Side-chain changes in a nanobody modelled against a coactosin-like protein

The surface covered by this binder comprises a helix near the target's amino terminus, the loop that follows it and a neighbouring strand. The target is coactosin-like protein from Dimorphilus gyrociliatus, possibly one domain of it, and the binder is a nanobody of 118 residues. All structures and binding outcomes here are computational estimates, and none has been measured.

Target sequence: MDRQAIIEAYEDVRSDQTPTSWALFGFDDSDKIVLICSGNDNSEFLEKIADDQRQFVFVRVTTGDELSKRAKFAFISWIGENVAALKRAKMTQARSLIKEVVKSFSAEISPSDKDEITEEKILQEVKRAGGANYGTGM

Starting binder sequence: EVQLVESGGGLVQAGGSLRLSCAASGSSFGTGLKRWYRQAPGKQRELVASIFSSGVTNYVDSVKGRFTISRDNAENTLYLQMNSLKPEDTAVYYCWDMNLGSGRNYYWGQGTQVTVSS

Modelled complex:
């Protein structure tokens, strides 16, 4: 994997001093994990998720109210349904490898489809992981 | 102590273009993440553009499509091409370098003034 670029992107998304909110990782022609792009609007990475790709996303979401905003982070592991069986089988090792750099996040999501990783759904997952076992009565 | 030196600022009419350059004094310009920031009078310094060690770039929305960050590893120089300039782009522009040498160090340039007149 391109460790240097992945470190840079991970820290850029975590930084309170940049507007960067997500980084997309994929695989190059040598089957190496690389930084593909990053952005400031979380709706943008969904457009780049593809059914023939293996991809990771590290994404920042903001929880809380106007006076108590908190950054939370999710790590998304995407395997497109059109990905060949051999490449699909390698994803477990690839996920372990990128986590050597992408270490700190509130939620890990391995979605079956894009509907599971809308910003609203990611926000639900990070809130659930934050220990809200009882969202009772609402 | 590494010093980053910006150049290429100046006065330009709205709709015009400028190219900013940034070079390190002394030895090497790091291979890591590099950025341009700007600070308008009475405002906080804000990120403008980033270029990762891989060559991947990112921009704030207000400059997307108008500004291009680039680097020349052979010349150890960071650039910001600014097209379709607007009066609201008036600011002091700073380059920033993440040096990944023996430690993680961050270096700021001294700044170059960009003034866009109507």
């Amino acid at each position: 994997m391109d460790r240097q670029a992945i470190i840079e992107a991970y820290e850029d998304v975590r930084s309170d001093q940049t507007p960067t909110s997500w980084a997309l990782f994929g695989f190059d022609d040598s089957d190496k994990i690389v930084l593909i792009c990053s952005g400031n609007d979380n709706s943008e990475f969904l457009e780049k998720i593809a059914d023939d790709q293996r991809q990771f996303v590290f994404v920042r979401v903001t929880t809380g109210d106007e006076l108590s905003k908190r950054a939370k982070f999710a790590f998304i592991s995407w395997i497109g349904e059109n990905v060949a069986a051999l490449k699909r089988a390698k994803m477990t090792q690839a996920r372990s490898l990128i986590k050597e750099v992408v270490k700190s996040f509130s939620a890990e999501i391995s979605p079956s489809d894009k509907d599971e990783i809308t910003e609203e759904k990611i926000l639900q997952e990070v809130k659930r992981a934050g220990g809200a076992n009882y969202g009772t009565g609402m | 102590e590494v010093q980053l030196v910006e150049s290429g600022g100046g006065l330009v009419q709205a709709g015009g273009s400028l190219r900013l350059s940034c070079a390190a004094s002394g030895s090497s310009f790091g291979t890591g993440l590099k950025r341009w920031y700007r600070q308008a009078p009475g405002k906080q310094r804000e990120l403008v553009a980033s270029i990762f060690s891989s060559g991947v770039t990112n921009y704030v929305d207000s400059v997307k499509g108008r500004f291009t960050i680039s680097r020349d590893n052979a010349e150890n120089t960071l650039y910001l091409q600014m097209n379709s300039l607007k009066p609201e782009d008036t600011a002091v522009y700073y380059c920033w370098d993440m040096n990944l040498g023996s430690g993680r160090n961050y270096y700021w340039g001294q700044g170059t003034q960009v003034t866009v007149s109507s």

Residues are numbered sequentially along each chain, not by an antibody scheme. Each trial alters the current lead, initially the starting binder, and is compared with it. Changes are carried forward only where stated.

1. In the V56I and Y106F variant, the binder's predicted hold on the target is weaker. Val56 in CDR2 rests against target Leu35 and Ile36, whereas the longer isoleucine keeps only Leu35. In CDR3, Tyr106 has no lasting contact, and phenylalanine there reaches target Ser15 and Gln17. A poorer fit against the strand may outweigh that gain, although the two changes are not separated.

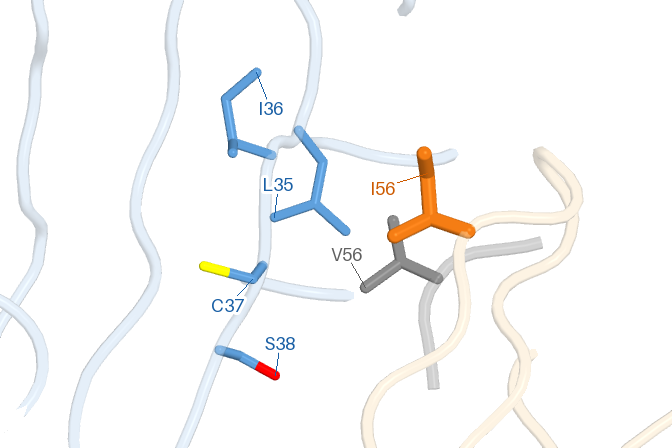
V56I beside target Leu35, Ile36, Cys37 and Ser38, with the old side chain gray, the new one orange and target residues blue. Here and below, any dashes link polar atoms that lie close in one sampled model; the discussion ignores those that don't recur across predictions.

2. Predicted binding after F52N and S54I, both in CDR2, is much weaker. Phe52 lies against target Glu8, Ala9 and Asp12 on the helix and Leu35 on the strand, while Ser54 grazes target Asp2, Ala5 and Leu35. The variant cannot be placed reliably, so its contacts are unknown. Asparagine probably covers too little of the ring's site, and isoleucine may add crowding.

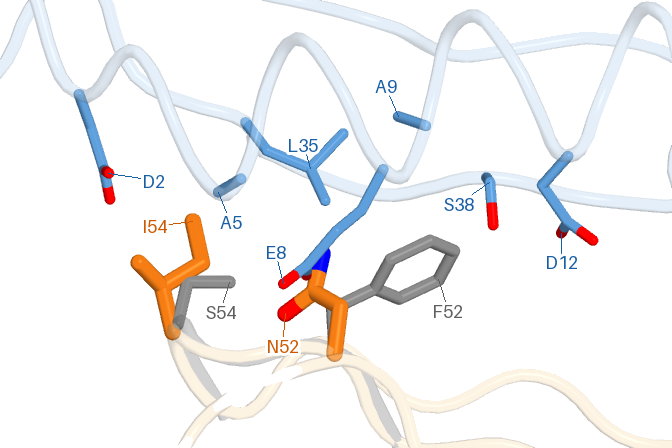
F52N and S54I laid onto the earlier pose, near target Asp2, Ala5, Glu8, Asp12 and Leu35.

3. The computed effect of T31L and N58M on binding is detrimental. In CDR1, residue 31 trades a light touch on target Gln4 for one on Glu8. In CDR2, Asn58 hydrogen-bonds to target Asn40, whereas methionine leans on Cys37 and Ser38. Binder Ser53 also loses contact with Gln4. The new nonpolar contact may not repay the lost hydrogen bond.

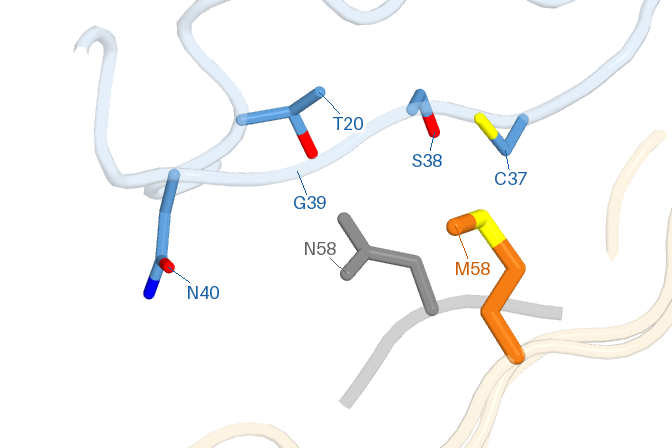
N58M among target Cys37, Ser38, Gly39 and Asn40.

4. As far as predicted binding goes, S53F with Y59L, both in CDR2, is strongly detrimental. Ser53 touches target Gln4 and hydrogen-bonds to Glu8 through both backbone and side chain; Tyr59 only brushes target Asn40. No dependable complex emerges. Phenylalanine has no hydroxyl to offer Glu8 and needs much more room, making it the likelier cause.

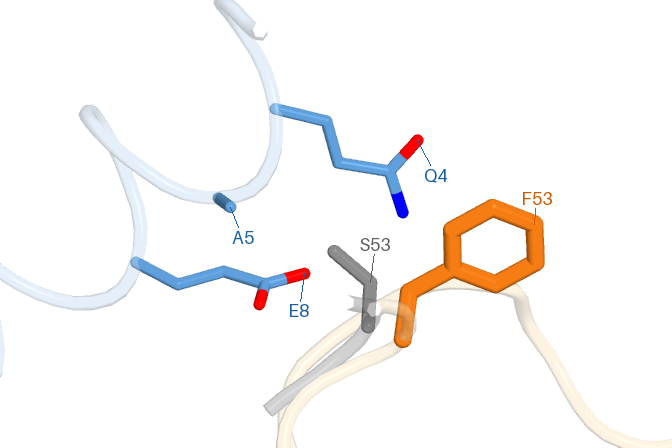
S53F laid onto the earlier pose beside target Gln4, Ala5 and Glu8.

5. If F52D, S54T and L100I are engineered into the binder, the target is expected to find it a far looser partner. The variant's position is unresolved. Aspartate would replace the ring with a negative charge near target Glu8 and Asp12, plausibly causing repulsion. The other changes add a methyl at residue 54 and reshape CDR3 Leu100, which only skims Glu8.

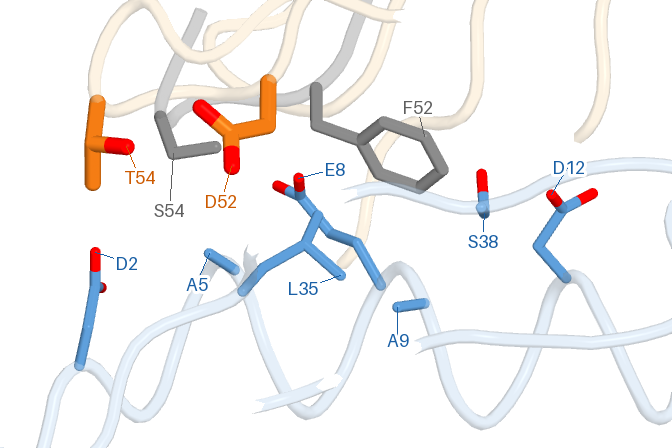
F52D and S54T near target Ala5, Glu8, Asp12 and Leu35.

6. In the R35H and F52L variant, the modelled hold is much weaker. Arg35 in CDR1 forms a salt bridge with target Asp12, which the shorter, mostly neutral histidine is unlikely to reproduce. Leucine keeps residue 52 hydrophobic but lacks a broad, flat face. Either loss could explain why no trustworthy arrangement is found.

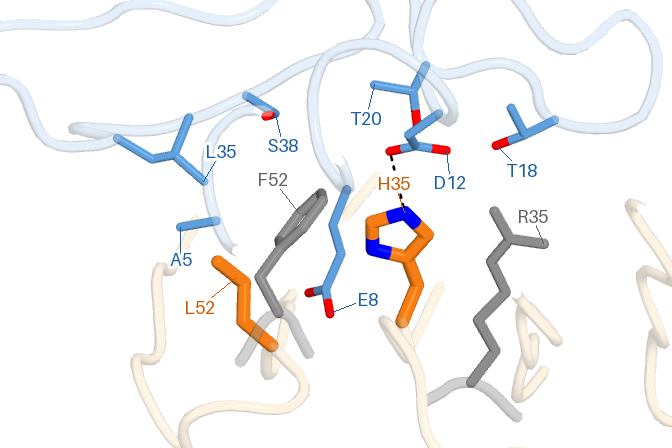
R35H and F52L near target Glu8, Asp12, Thr18 and Leu35.

7. Binding after F52K and R104Y is predicted to be far weaker. The variant gives up both the ring between helix and strand and the charge with which CDR3 Arg104 pairs with target Glu11. Its placement is too uncertain to reveal any replacement contacts.

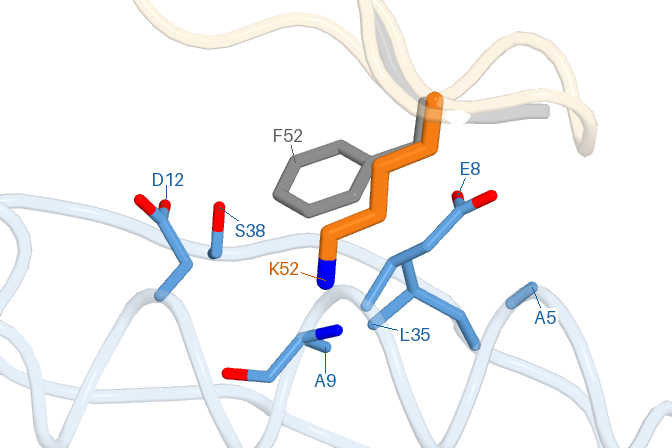
F52K laid onto the earlier pose among target Glu8, Ala9, Asp12 and Leu35.

8. The predicted effect of L33F, N58K and L100M is strongly detrimental. Leu33 in CDR1 sits against target Glu8 and hydrogen-bonds to it through the backbone, an arrangement that a bulkier ring might disturb. Lysine removes the amide that bonds to target Asn40, and methionine alters a marginal Glu8 contact. With no reliable model of the complex, the cause stays open.

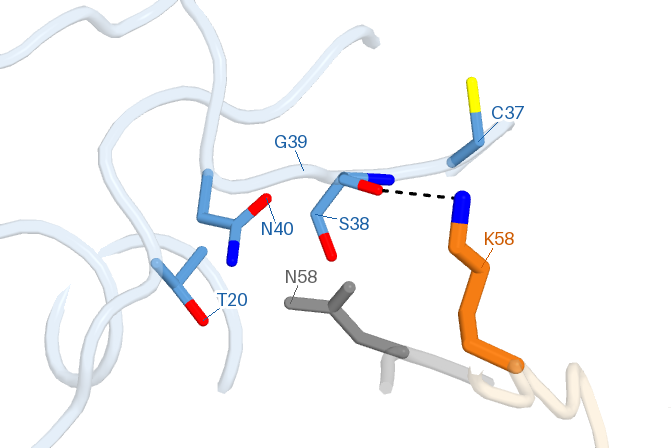
N58K near target Thr20, Ser38 and Asn40.

9. For computed binding, F52R with N58Y is highly detrimental. The changes remove the ring against the helix and the amide facing target Asn40, and no convincing docking results. Arginine could in principle pair with the nearby acids, but nothing here suggests that it compensates.

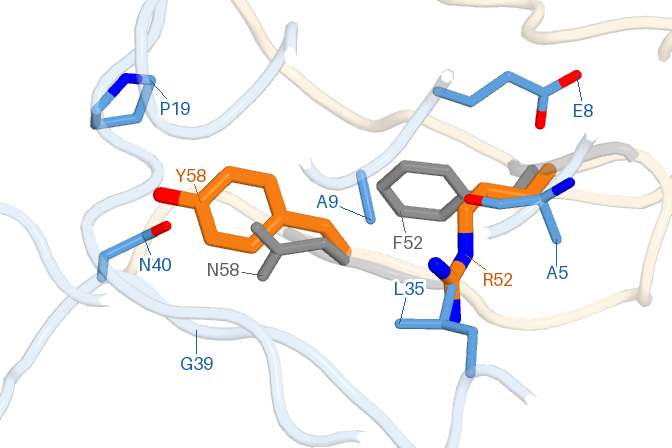
F52R and N58Y laid onto the earlier pose near target Glu8, Leu35 and Asn40.

10. With F52K and L100N engineered in, the target is predicted to find the binder a much looser partner. The binding geometry is again undetermined. Since Leu100 has only a slight contact with target Glu8 to lose, suspicion falls mainly on the lysine.

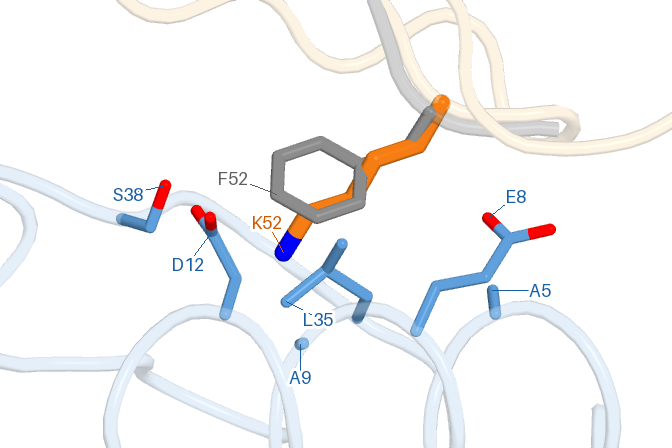
F52K laid onto the earlier pose near target Ala5, Glu8, Asp12 and Leu35.

11. In the variant carrying F52K alone, the predicted hold is much weaker. This single change suffices to leave the binder without a credible position. Although target Glu8 and Asp12 are acidic, the site also includes Ala9 and Leu35, and it appears to need a ring's surface more than a positive charge.

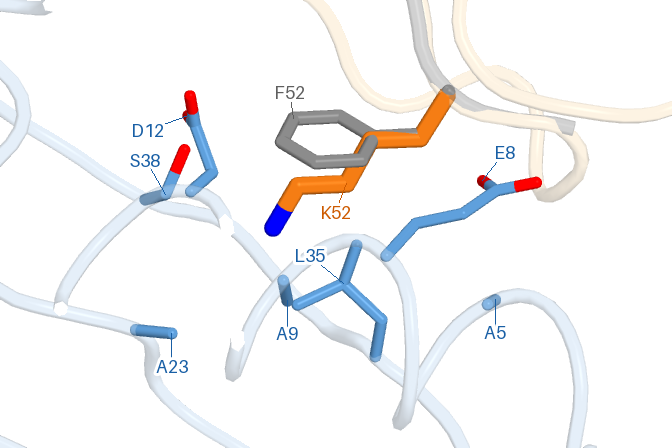
F52K laid onto the earlier pose among target Glu8, Ala9, Asp12, Ala23 and Leu35.

12. Modelled binding after S28D and F52Y is stronger. Tyrosine retains the phenylalanine's contacts with target Glu8, Ala9, Asp12 and Leu35, extends to Ser38, and hydrogen-bonds to Asp12 and Ser38. Its hydroxyl thus links helix and strand while the ring still covers the site. This probably accounts for the gain, since CDR1 residue 28 has no persistent contact before or after, but neither change is tested alone. Both enter the current lead.

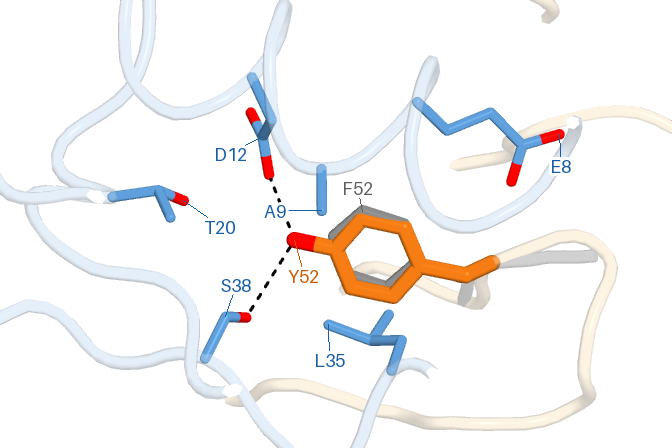
F52Y among target Glu8, Ala9, Asp12, Leu35 and Ser38.

13. The computed effect of S54D is severely detrimental. Serine lightly touches target Asp2, Ala5 and Leu35, and with aspartate the complex cannot be modelled with confidence. The site may have little room for anything larger, consistent with the isoleucine and threonine variants, and a carboxylate near Asp2 could add repulsion.

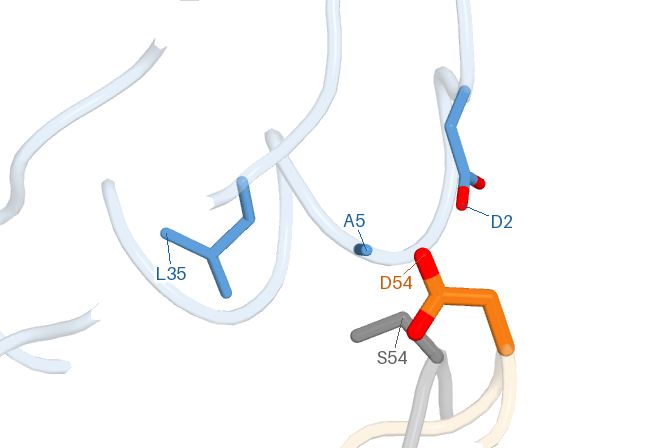
S54D beside target Asp2, Ala5 and Leu35.

14. As far as predicted binding goes, the combination of T31L, G101T and Y106G is beneficial. Residue 31 again shifts its faint contact from target Gln4 to Glu8, and binder Leu33 gains contact with Asp12. Neither CDR3 position engages the target steadily, before or after. A subtle resettling of the loops is possible, but no single change can be credited, and T31L was also part of the weaker trial 3 variant. All three join the current lead.

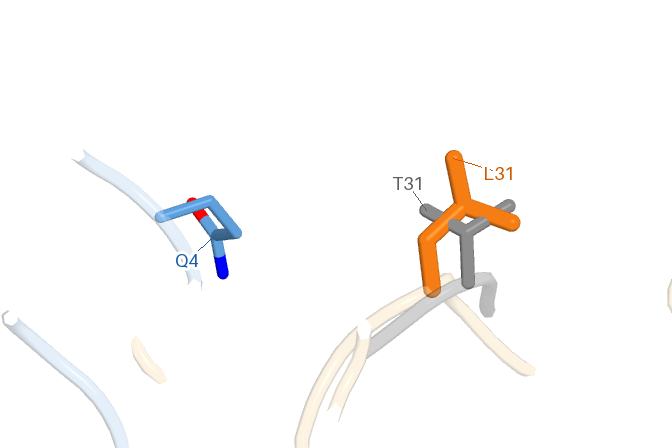
T31L beside target Gln4.

15. If R35M and S54W are introduced, the target is expected to find the binder a far looser partner. Methionine keeps the contact that Arg35 makes with target Thr18 in the current lead, but loses the Asp12 salt bridge. Tryptophan presses against target Ala5, Glu8 and Leu35, and binder Trp96 gains contacts with Gln17 and Thr18, including a hydrogen bond to Gln17. Meanwhile binder Tyr52 loses its packing against Ala9, Leu35 and Ser38. The binder seems to shift, trading central contacts for less useful ones.

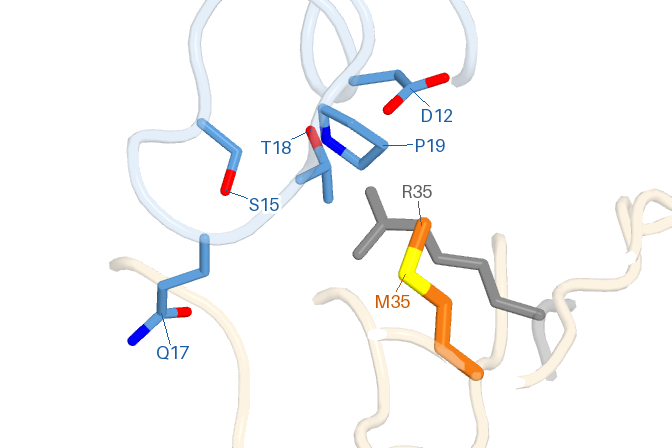
R35M near target Asp12, Ser15, Gln17 and Thr18.

16. In the S102D variant, the binder's computed hold is stronger. This CDR3 position makes no sustained contact as either serine or aspartate, so the contacts do not explain the gain. The change is kept in the current lead.

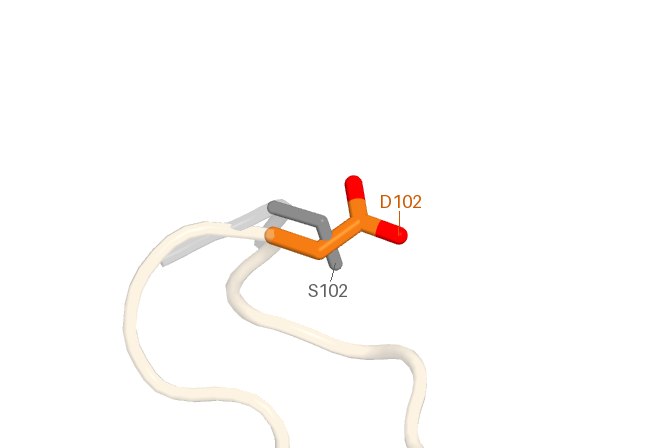
S102D, with no target residue close enough to be drawn.

17. Predicted binding after Y52L and S54T is much weaker. Leucine gives up the ring and its hydrogen bonds to target Asp12 and Ser38, while threonine enlarges residue 54 beside Ala5 and Leu35. No reliable complex is obtained, as with the earlier variants lacking an aromatic residue 52.

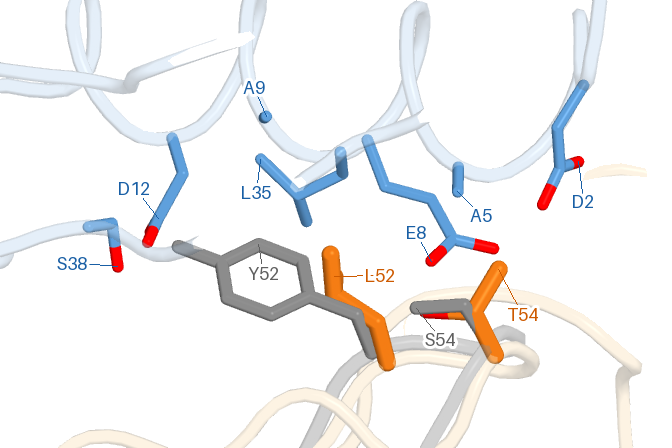
Y52L and S54T laid onto the earlier pose near target Ala5, Asp12, Leu35 and Ser38.

18. The modelled effect of G30A and N99D is favorable. Neither CDR1 residue 30 nor CDR3 residue 99 contacts the target consistently, before or after. The backbone hydrogen bond to target Glu8 passes from binder Leu33 to Gly32, and Leu31 settles against target Gln4. Binder Met98 loses contact with target Glu11, and Arg104 comes near the like-charged target Arg14. Alanine may restrain CDR1 usefully, but these mixed shifts do not establish a cause. Both changes are retained.

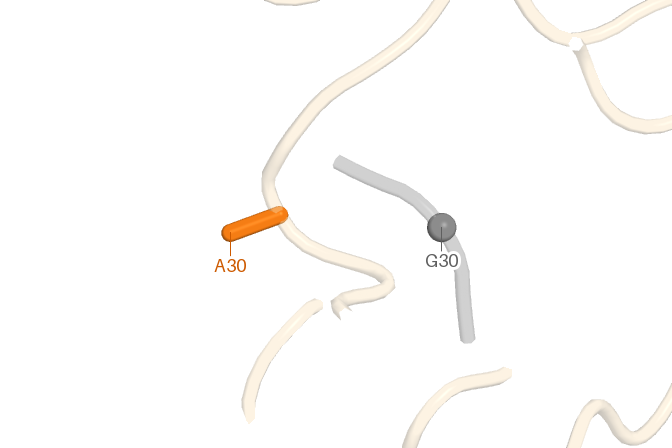
G30A with the old binder laid onto the new pose and no target residue close enough to be drawn.

The trial 18 variant is the best design overall, with a confidently modelled interface and predicted binding far stronger than at the start. It carries S28D, G30A, T31L, F52Y, N99D, G101T, S102D and Y106G.

Final binder sequence: EVQLVESGGGLVQAGGSLRLSCAASGSDFALGLKRWYRQAPGKQRELVASIYSSGVTNYVDSVKGRFTISRDNAENTLYLQMNSLKPEDTAVYYCWDMDLTDGRNGYWGQGTQVTVSS

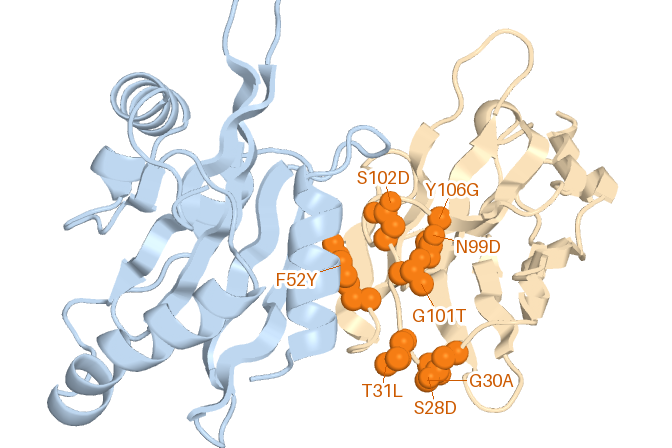
The whole final complex, with the target pale blue, the binder pale orange and side chains that differ from the start as orange spheres.

The predictions favor a binder that meets the target's acidic helix with an aromatic residue 52, preferably a tyrosine that covers Ala9 and Leu35 and hydrogen-bonds to Asp12 and Ser38. The best designs keep binder Arg35 paired with target Asp12 and Arg104 with Glu11, while Ser53 and the CDR1 backbone bond to Glu8. Along and just beyond the strand, they keep a compact Val56 against target Leu35 and Ile36 and an Asn58 amide facing Asn40. These preferences are tentative, because the positions were altered only in combination. In the untested framework, binder Tyr37 and Leu47 meet the target loop from Gln17 to Pro19, and Lys64 pairs with target Glu44.

The predictions argue against nonaromatic residues at binder position 52, even positively charged ones, and against replacing Ser54 with anything acidic or, less certainly, larger. Changes to CDR1 and CDR3 positions with little direct contact can improve predicted binding, whereas added contacts do not appear to help when they displace the central ring or cost an established polar bond.